User: Here are the target, a bacterial DUF4143 domain-containing protein, and the starting antibody Fv.

Target: MNPKKVYCVDNGVVFVTSPSFTRDEGRRLENMVFAELRRRYSEIFYYNENRKECDFIVVRNSVPQLAIQVCYALTAENRKREVDGLLDALSFFKMGHGLILTYNQHDKFSVGDKTIEALPVSEYFKD

Starting design: VH: QVQLVQSGAEVKKPGSSVKVSCKASGGSSSSYVIGWVRQAPGQGLEWMGVIQIISGAKDYPQRFQGRVTITADESTATAYMELRSLRSDDTAVYYCARLNTAPLQPNSLDYWGQGTLVTVSS VL: DIQMTQSPSSLSASVGDRVTITCRASDMIGNELNWYQHKPGEAPKLLIYSASSLHTGVPSRFSGSGSGTDFTLTINNLQPEDFATYYCQQTFDDDYSFGGGTKVEIK

Predicted complex (target, then binder):
């Protein structure tokens, strides 16, 4: 893989070059998403700032274009954490749209001026 | 609805430079990702590069490296494209256009400026 | 760099005709292909994004198909306002290159 440009910030942004091994379904789904993203994109970052996390930030032409949270299932217990992490990344990268990739859930909603869409991994990558 | 208003036509001599402006309005500032496209007389459309106005993040094709500078002024929501060392074959209409980055409609140029004619002649 | 080859470079057609314009990429681009309409004195207009998705407000007589390297724009029931030049554009790599254009002229 030949990265076009590495986006560098002081804290909480790490270039992602390989999937991690895992025994749980959430991490397996995250690794599947990373594998798909790596086939298309050269600049993929993990966002982690102030205990807020977003699994993937895709940069194209030096412009942040995708902010992706991977979550096997959104539940009442994890929804706030997952959405807050995505919103924090959107604010940091100055983006208006975010994506939550799930096993089988669909949703679309707005928080302030930001739009978040949730859909299954298989539907997003159906090509 | 995003609107893009460009600066007026210019006549330039070979070897000089031109700077075209593109003022964005009508959307959220995070939606102002601006691409530049030109069309020489009798020719097709040519991609020149992109900038996110709010951050200044930008890129150009390698063939324009060294001659083009794309910049932005966040406070006025304005993108600029400067082309240096002008040649007669740089005569073209220069367009700015909004690059849609929504995850399900990515990388389409859905709003366009009116175009700026740049004529390079002795 | 990915080169986009359109054919034909021009065609003549009558109102009501069905016209087909093709675009071939020099390398695989998935579905990252847009179509634009361009009339003299006007800015280009987006017709189709992601190879086959119709942009808001574009008449349903326009359709796009294809994936990989071979793509097609079809105009059914050609109308007087459809006489224009049509461009494909790939957005797969960092140089969002256009095809050479296809001019659709009145017969």

Where does the antibody sit?

Reply: It surrounds the target's Arg60 to Leu66 stretch. The light chain meets target Arg60 and Asn61, heavy-chain CDR-H1 and CDR-H2 reach Val63, Lys94 and Met95, and CDR-H3 covers Gln65, His97, Leu99, Glu117 and Tyr124. Numbering is sequential along each chain. All structures and binding effects here are model predictions, and experiments might show otherwise.

User: If we make heavy-chain A102H, do we lose predicted affinity?

Reply: No, we gain a great deal, and this becomes the current lead. In CDR-H3, histidine lies against target His97 as alanine does, but its ring offers more surface and can hydrogen-bond, which may suit that polar neighbor. Light-chain Thr91 and Phe92 also gain backbone hydrogen bonds to target Arg40.

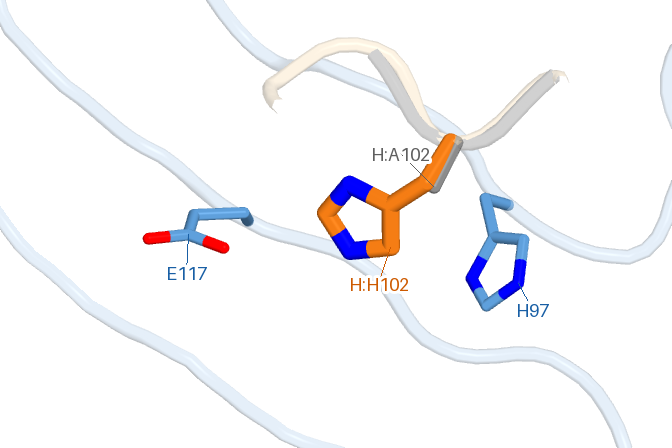
Heavy-chain A102H near target His97 and Glu117, with the old side chain gray, the new one orange and target residues blue. Only one of the repeated predictions is pictured each time, with dashes for its possible hydrogen bonds; the text follows the consensus of the predictions, so the two can differ.

User: What's the binding verdict on heavy-chain I54G/K58T?

Reply: Unfavorable: much weaker predicted binding. In CDR-H2, Gly54 gives up most of isoleucine's contact with target Lys94, and Thr58 lacks the backbone hydrogen bond Lys58 makes to target Ser62. Despite new contacts elsewhere, heavy-chain Val50 and Gln52 come away from target Asn61 and Val63. Either change could be responsible.

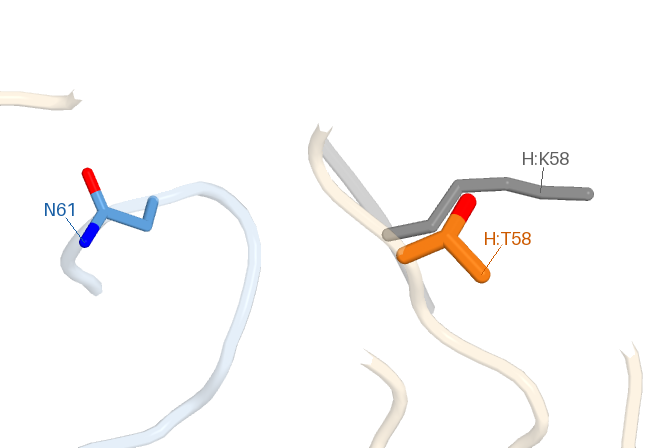
Heavy-chain K58T beside target Asn61.

User: Does the heavy-chain V33P variant bind less well than the current lead?

Reply: Yes, far less well in the prediction. Val33 in CDR-H1 makes a hydrophobic contact with target Val63. With proline, the model cannot place the antibody reliably, so there are no new contacts to read. Proline's constrained backbone may distort the loop.

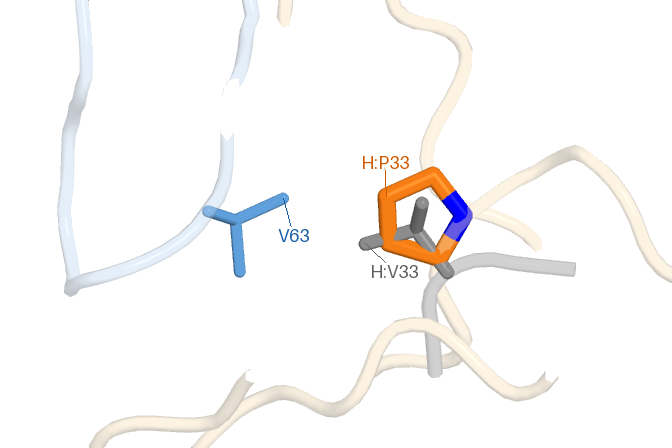
Heavy-chain V33P beside target Val63.

User: Does the heavy-chain N107G/light-chain S53L variant hold the target more tightly?

Reply: Seemingly not; its predicted grip loosens sharply. Glycine removes the hydrogen bond from CDR-H3 Asn107 to target Gln65, and CDR-L3 loses bonds to target Arg40 and Arg60. Light-chain position 53 makes no consistent contact as serine or leucine, so the missing amide is the likelier cause, though it is not tested alone.

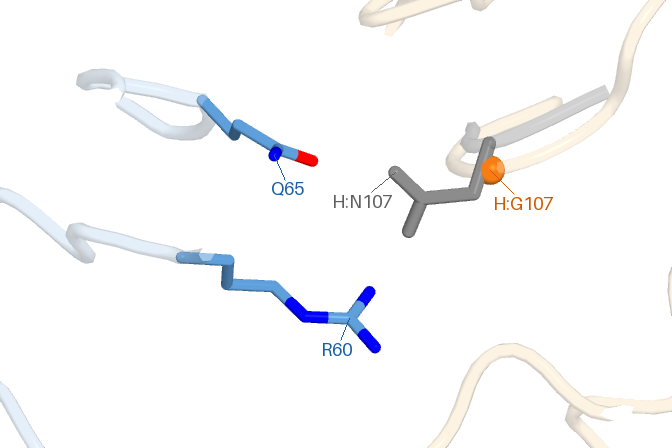
Heavy-chain N107G with target Arg60 and Gln65.

User: If we swap in heavy-chain V33G, does the binder hold on any differently?

Reply: Yes, it is predicted to lose hold badly. Glycine has no side chain to offer target Val63, and the binding pose is again uncertain. Together with proline, this suggests valine's branched shape supports the contact or the loop itself.

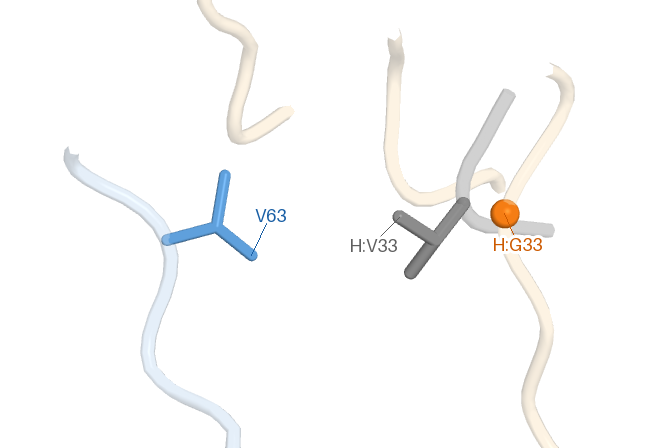
Heavy-chain V33G beside target Val63.

User: Real talk, is light-chain D94F bad news for binding?

Reply: Yes, predicted binding suffers heavily. In the current lead, CDR-L3 Asp94 forms a salt bridge with target Arg60 and a backbone hydrogen bond to Asn61. Phenylalanine cannot supply the charge, a plausible cause, although no dependable pose emerges to check.

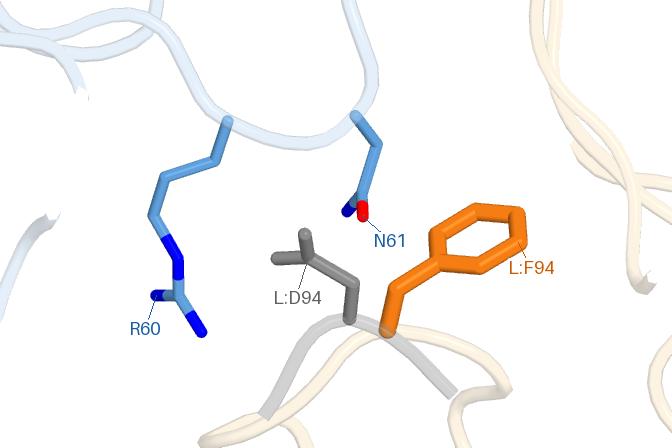
Light-chain D94F with target Arg60 and Asn61.

User: If we make heavy-chain Q52S, do we lose affinity?

Reply: Yes, computed affinity falls steeply. Gln52 in CDR-H2 rests against target Val63 and hydrogen-bonds to the backbone of Lys94. Serine is probably too short to do both, but the modelled complex is too uncertain to show that.

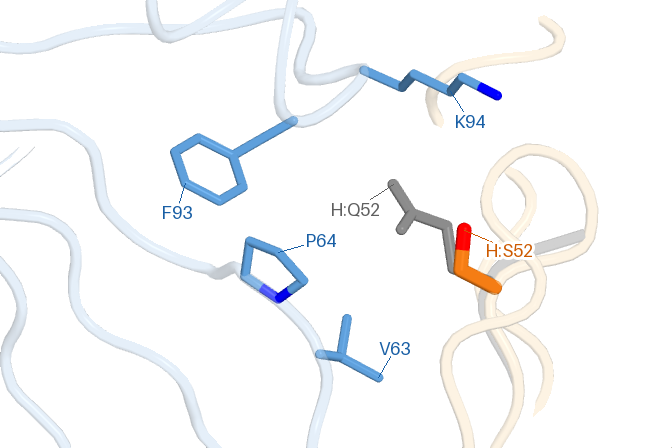
Heavy-chain Q52S with target Val63, Pro64, Phe93 and Lys94.

User: What's the binding verdict on heavy-chain I54A/light-chain N31S?

Reply: Favorable: stronger predicted binding, and both changes join the current lead. Ala54 keeps the contact with target Lys94, so a methyl group appears sufficient there. Light-chain position 31 has no stable contact in either design. Heavy-chain Ser28 now reaches target Asp113, and Gln52 bonds to the backbone of target Phe93. Both contacts also appear with I54G/K58T, so they cannot explain the gain alone.

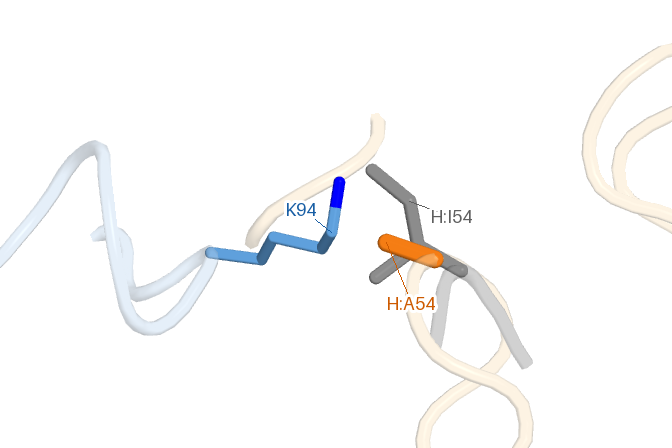
Heavy-chain I54A beside target Lys94.

User: Does the light-chain F92L/Y96L variant bind less well than the current lead?

Reply: Yes, it is expected to bind less well. In CDR-L3, Leu92 keeps the backbone bond to target Arg60 but loses phenylalanine's contacts with Arg40. Leu96 only grazes target Asn61, whereas tyrosine lies along Arg60 and hydrogen-bonds to Asn61 and Gln65. Light-chain Glu32 also loses its salt bridge to target Arg40. Aromatic rings often pair well with arginine, which may matter at either position.

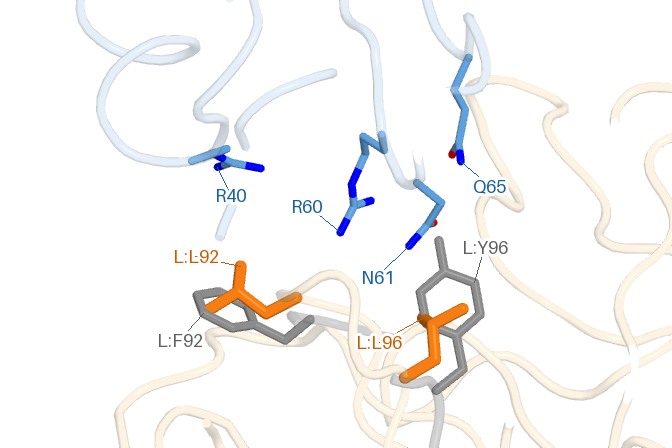
Light-chain F92L/Y96L with target Arg40, Arg60, Asn61 and Gln65.

User: Does the heavy-chain K58L variant hold the target more tightly?

Reply: Seemingly not; its modelled grip loosens greatly. The local contacts don't explain it: Lys58 only brushes target Asn61 and Ser62 in the current lead, while Leu58 makes a backbone bond to Ser62. However, heavy-chain Val50 and Gln52 lose target Asn61 and Val63, as in the variant carrying K58T. Lysine may help position CDR-H2 indirectly.

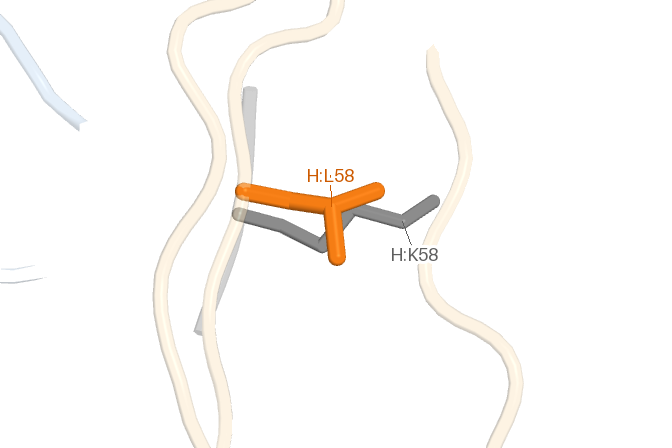
Heavy-chain K58L, with no target residue close enough to draw.

User: If we swap in heavy-chain A57L/T101F, does the binder hold on any differently?

Reply: Yes, it is predicted to hold on better, and this becomes the current lead. In CDR-H3, Thr101 hardly reaches the target, while Phe101 settles against target Val63 and Gln65. Leu57 in CDR-H2 stays peripheral, like alanine. Heavy-chain Gln52 gains contact with target Pro64, and Val33 loses Val63. The ring's added hydrophobic surface is the likelier benefit, but the two changes are not separated.

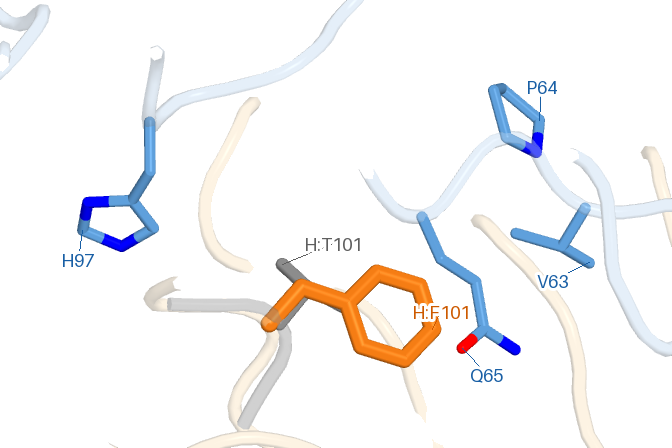
Heavy-chain T101F with target Val63, Pro64, Gln65 and His97.

User: Real talk, is heavy-chain N100Q/F101W bad news for binding?

Reply: Yes, computed binding suffers badly. Trp101 keeps phenylalanine's contacts, adds target Pro64 and Met95, and hydrogen-bonds to the Gln65 backbone. Gln100 loses asparagine's faint contact with target His97. Meanwhile, heavy-chain Gln52 leaves target Pro64, and light-chain Asp94 loses its salt bridge to target Arg60. The larger ring may displace its neighbors, or Gln100 may reshape the loop.

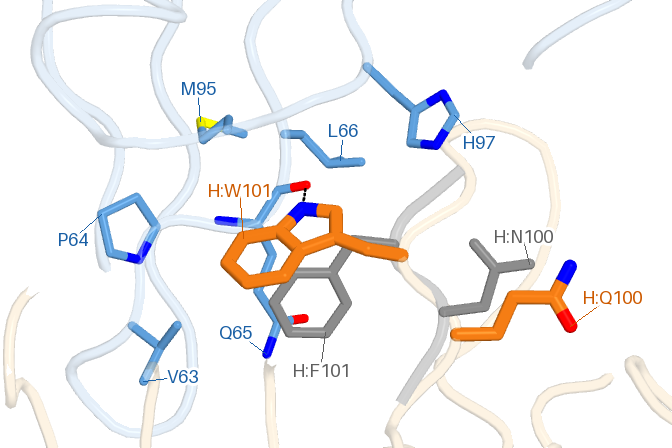
Heavy-chain N100Q/F101W with target Val63, Pro64, Gln65, Leu66, Met95 and His97.

User: If we make heavy-chain Q52N/light-chain T91I, do we lose affinity?

Reply: Yes, predicted affinity drops sharply, and no trustworthy pose remains. Heavy-chain Gln52 spans target Val63, Pro64 and the backbones of Phe93 and Lys94. Asparagine keeps the amide but, like serine, may lack the reach. Light-chain Thr91 bonds to target Arg60 through its backbone, which isoleucine could disturb, so the cause remains open.

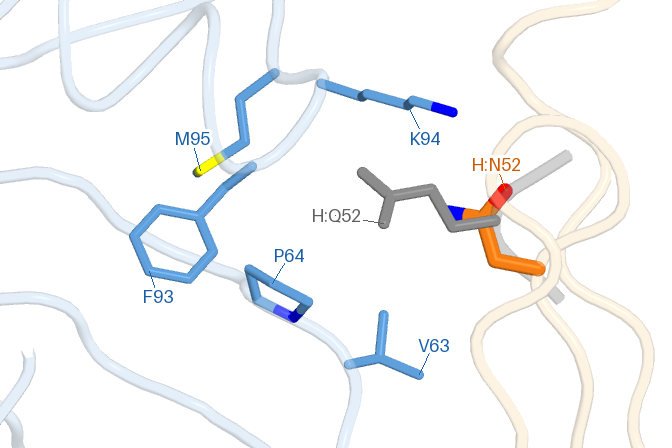
Heavy-chain Q52N with target Val63, Pro64, Phe93, Lys94 and Met95.

User: What's the binding verdict on light-chain D94Y?

Reply: Unfavorable: far weaker predicted binding. Tyr94 makes a backbone hydrogen bond to target Asn61 but forfeits the salt bridge to Arg60. Heavy-chain contacts with target Val63, Met95 and Asp113 also thin out. Both aromatic replacements fare poorly, suggesting this position needs aspartate's charge, its small size or both.

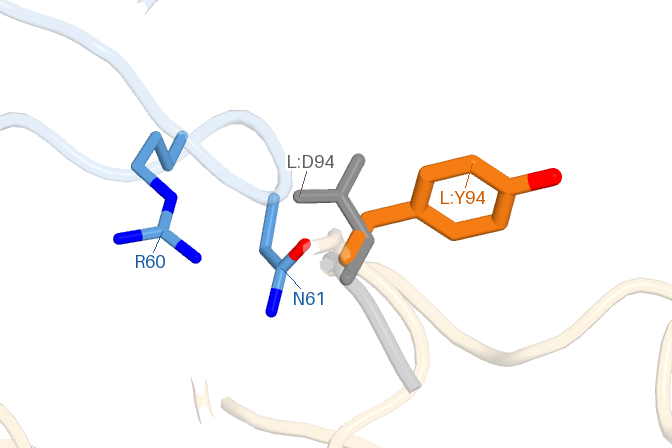
Light-chain D94Y with target Arg60 and Asn61.

User: Which design is best overall?

Reply: The one carrying heavy-chain I54A/A57L/T101F/A102H and light-chain N31S. It is predicted to bind far better than the starting design, with a confidently modelled interface.

Final design: VH: QVQLVQSGAEVKKPGSSVKVSCKASGGSSSSYVIGWVRQAPGQGLEWMGVIQIASGLKDYPQRFQGRVTITADESTATAYMELRSLRSDDTAVYYCARLNFHPLQPNSLDYWGQGTLVTVSS VL: DIQMTQSPSSLSASVGDRVTITCRASDMIGSELNWYQHKPGEAPKLLIYSASSLHTGVPSRFSGSGSGTDFTLTINNLQPEDFATYYCQQTFDDDYSFGGGTKVEIK

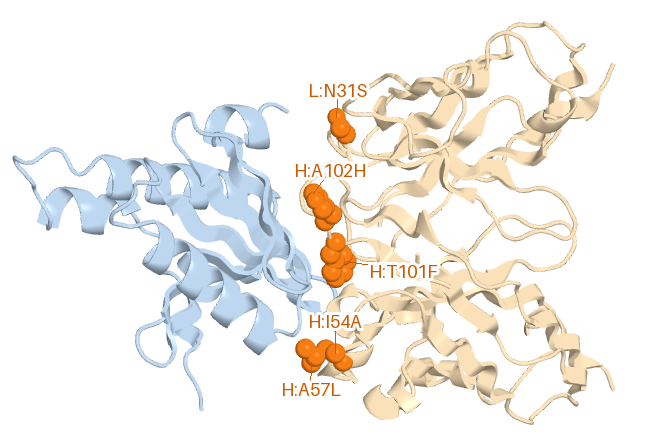
The whole final complex, with the target pale blue, the binder pale orange and side chains that differ from the start as orange spheres.

User: What does this target want from a binder?

Reply: Around target Arg40, Arg60 and Asn61, the predictions favor acidic and aromatic side chains: light-chain Glu32 and Asp94 for salt bridges, with Phe92 and Tyr96 alongside.

Around target Val63 to Gln65 and Lys94, they favor heavy-chain Gln52 as a long amide and Asn107 as a hydrogen-bond partner. Phe101 and the small Ala54 also fit, though each arrives with another change. Heavy-chain His102 is the clearest single gain, meeting target His97 and, in the final design, hydrogen-bonding to Glu117. Beside it, heavy-chain Pro103 and Leu104 cover target Leu99, Leu119 and Tyr124.

The predictions argue against aromatics at light-chain 94, shortening heavy-chain Gln52, proline or glycine at heavy-chain 33, and replacing heavy-chain Lys58. Extra local contacts, as with heavy-chain Trp101, do not guarantee better predicted binding.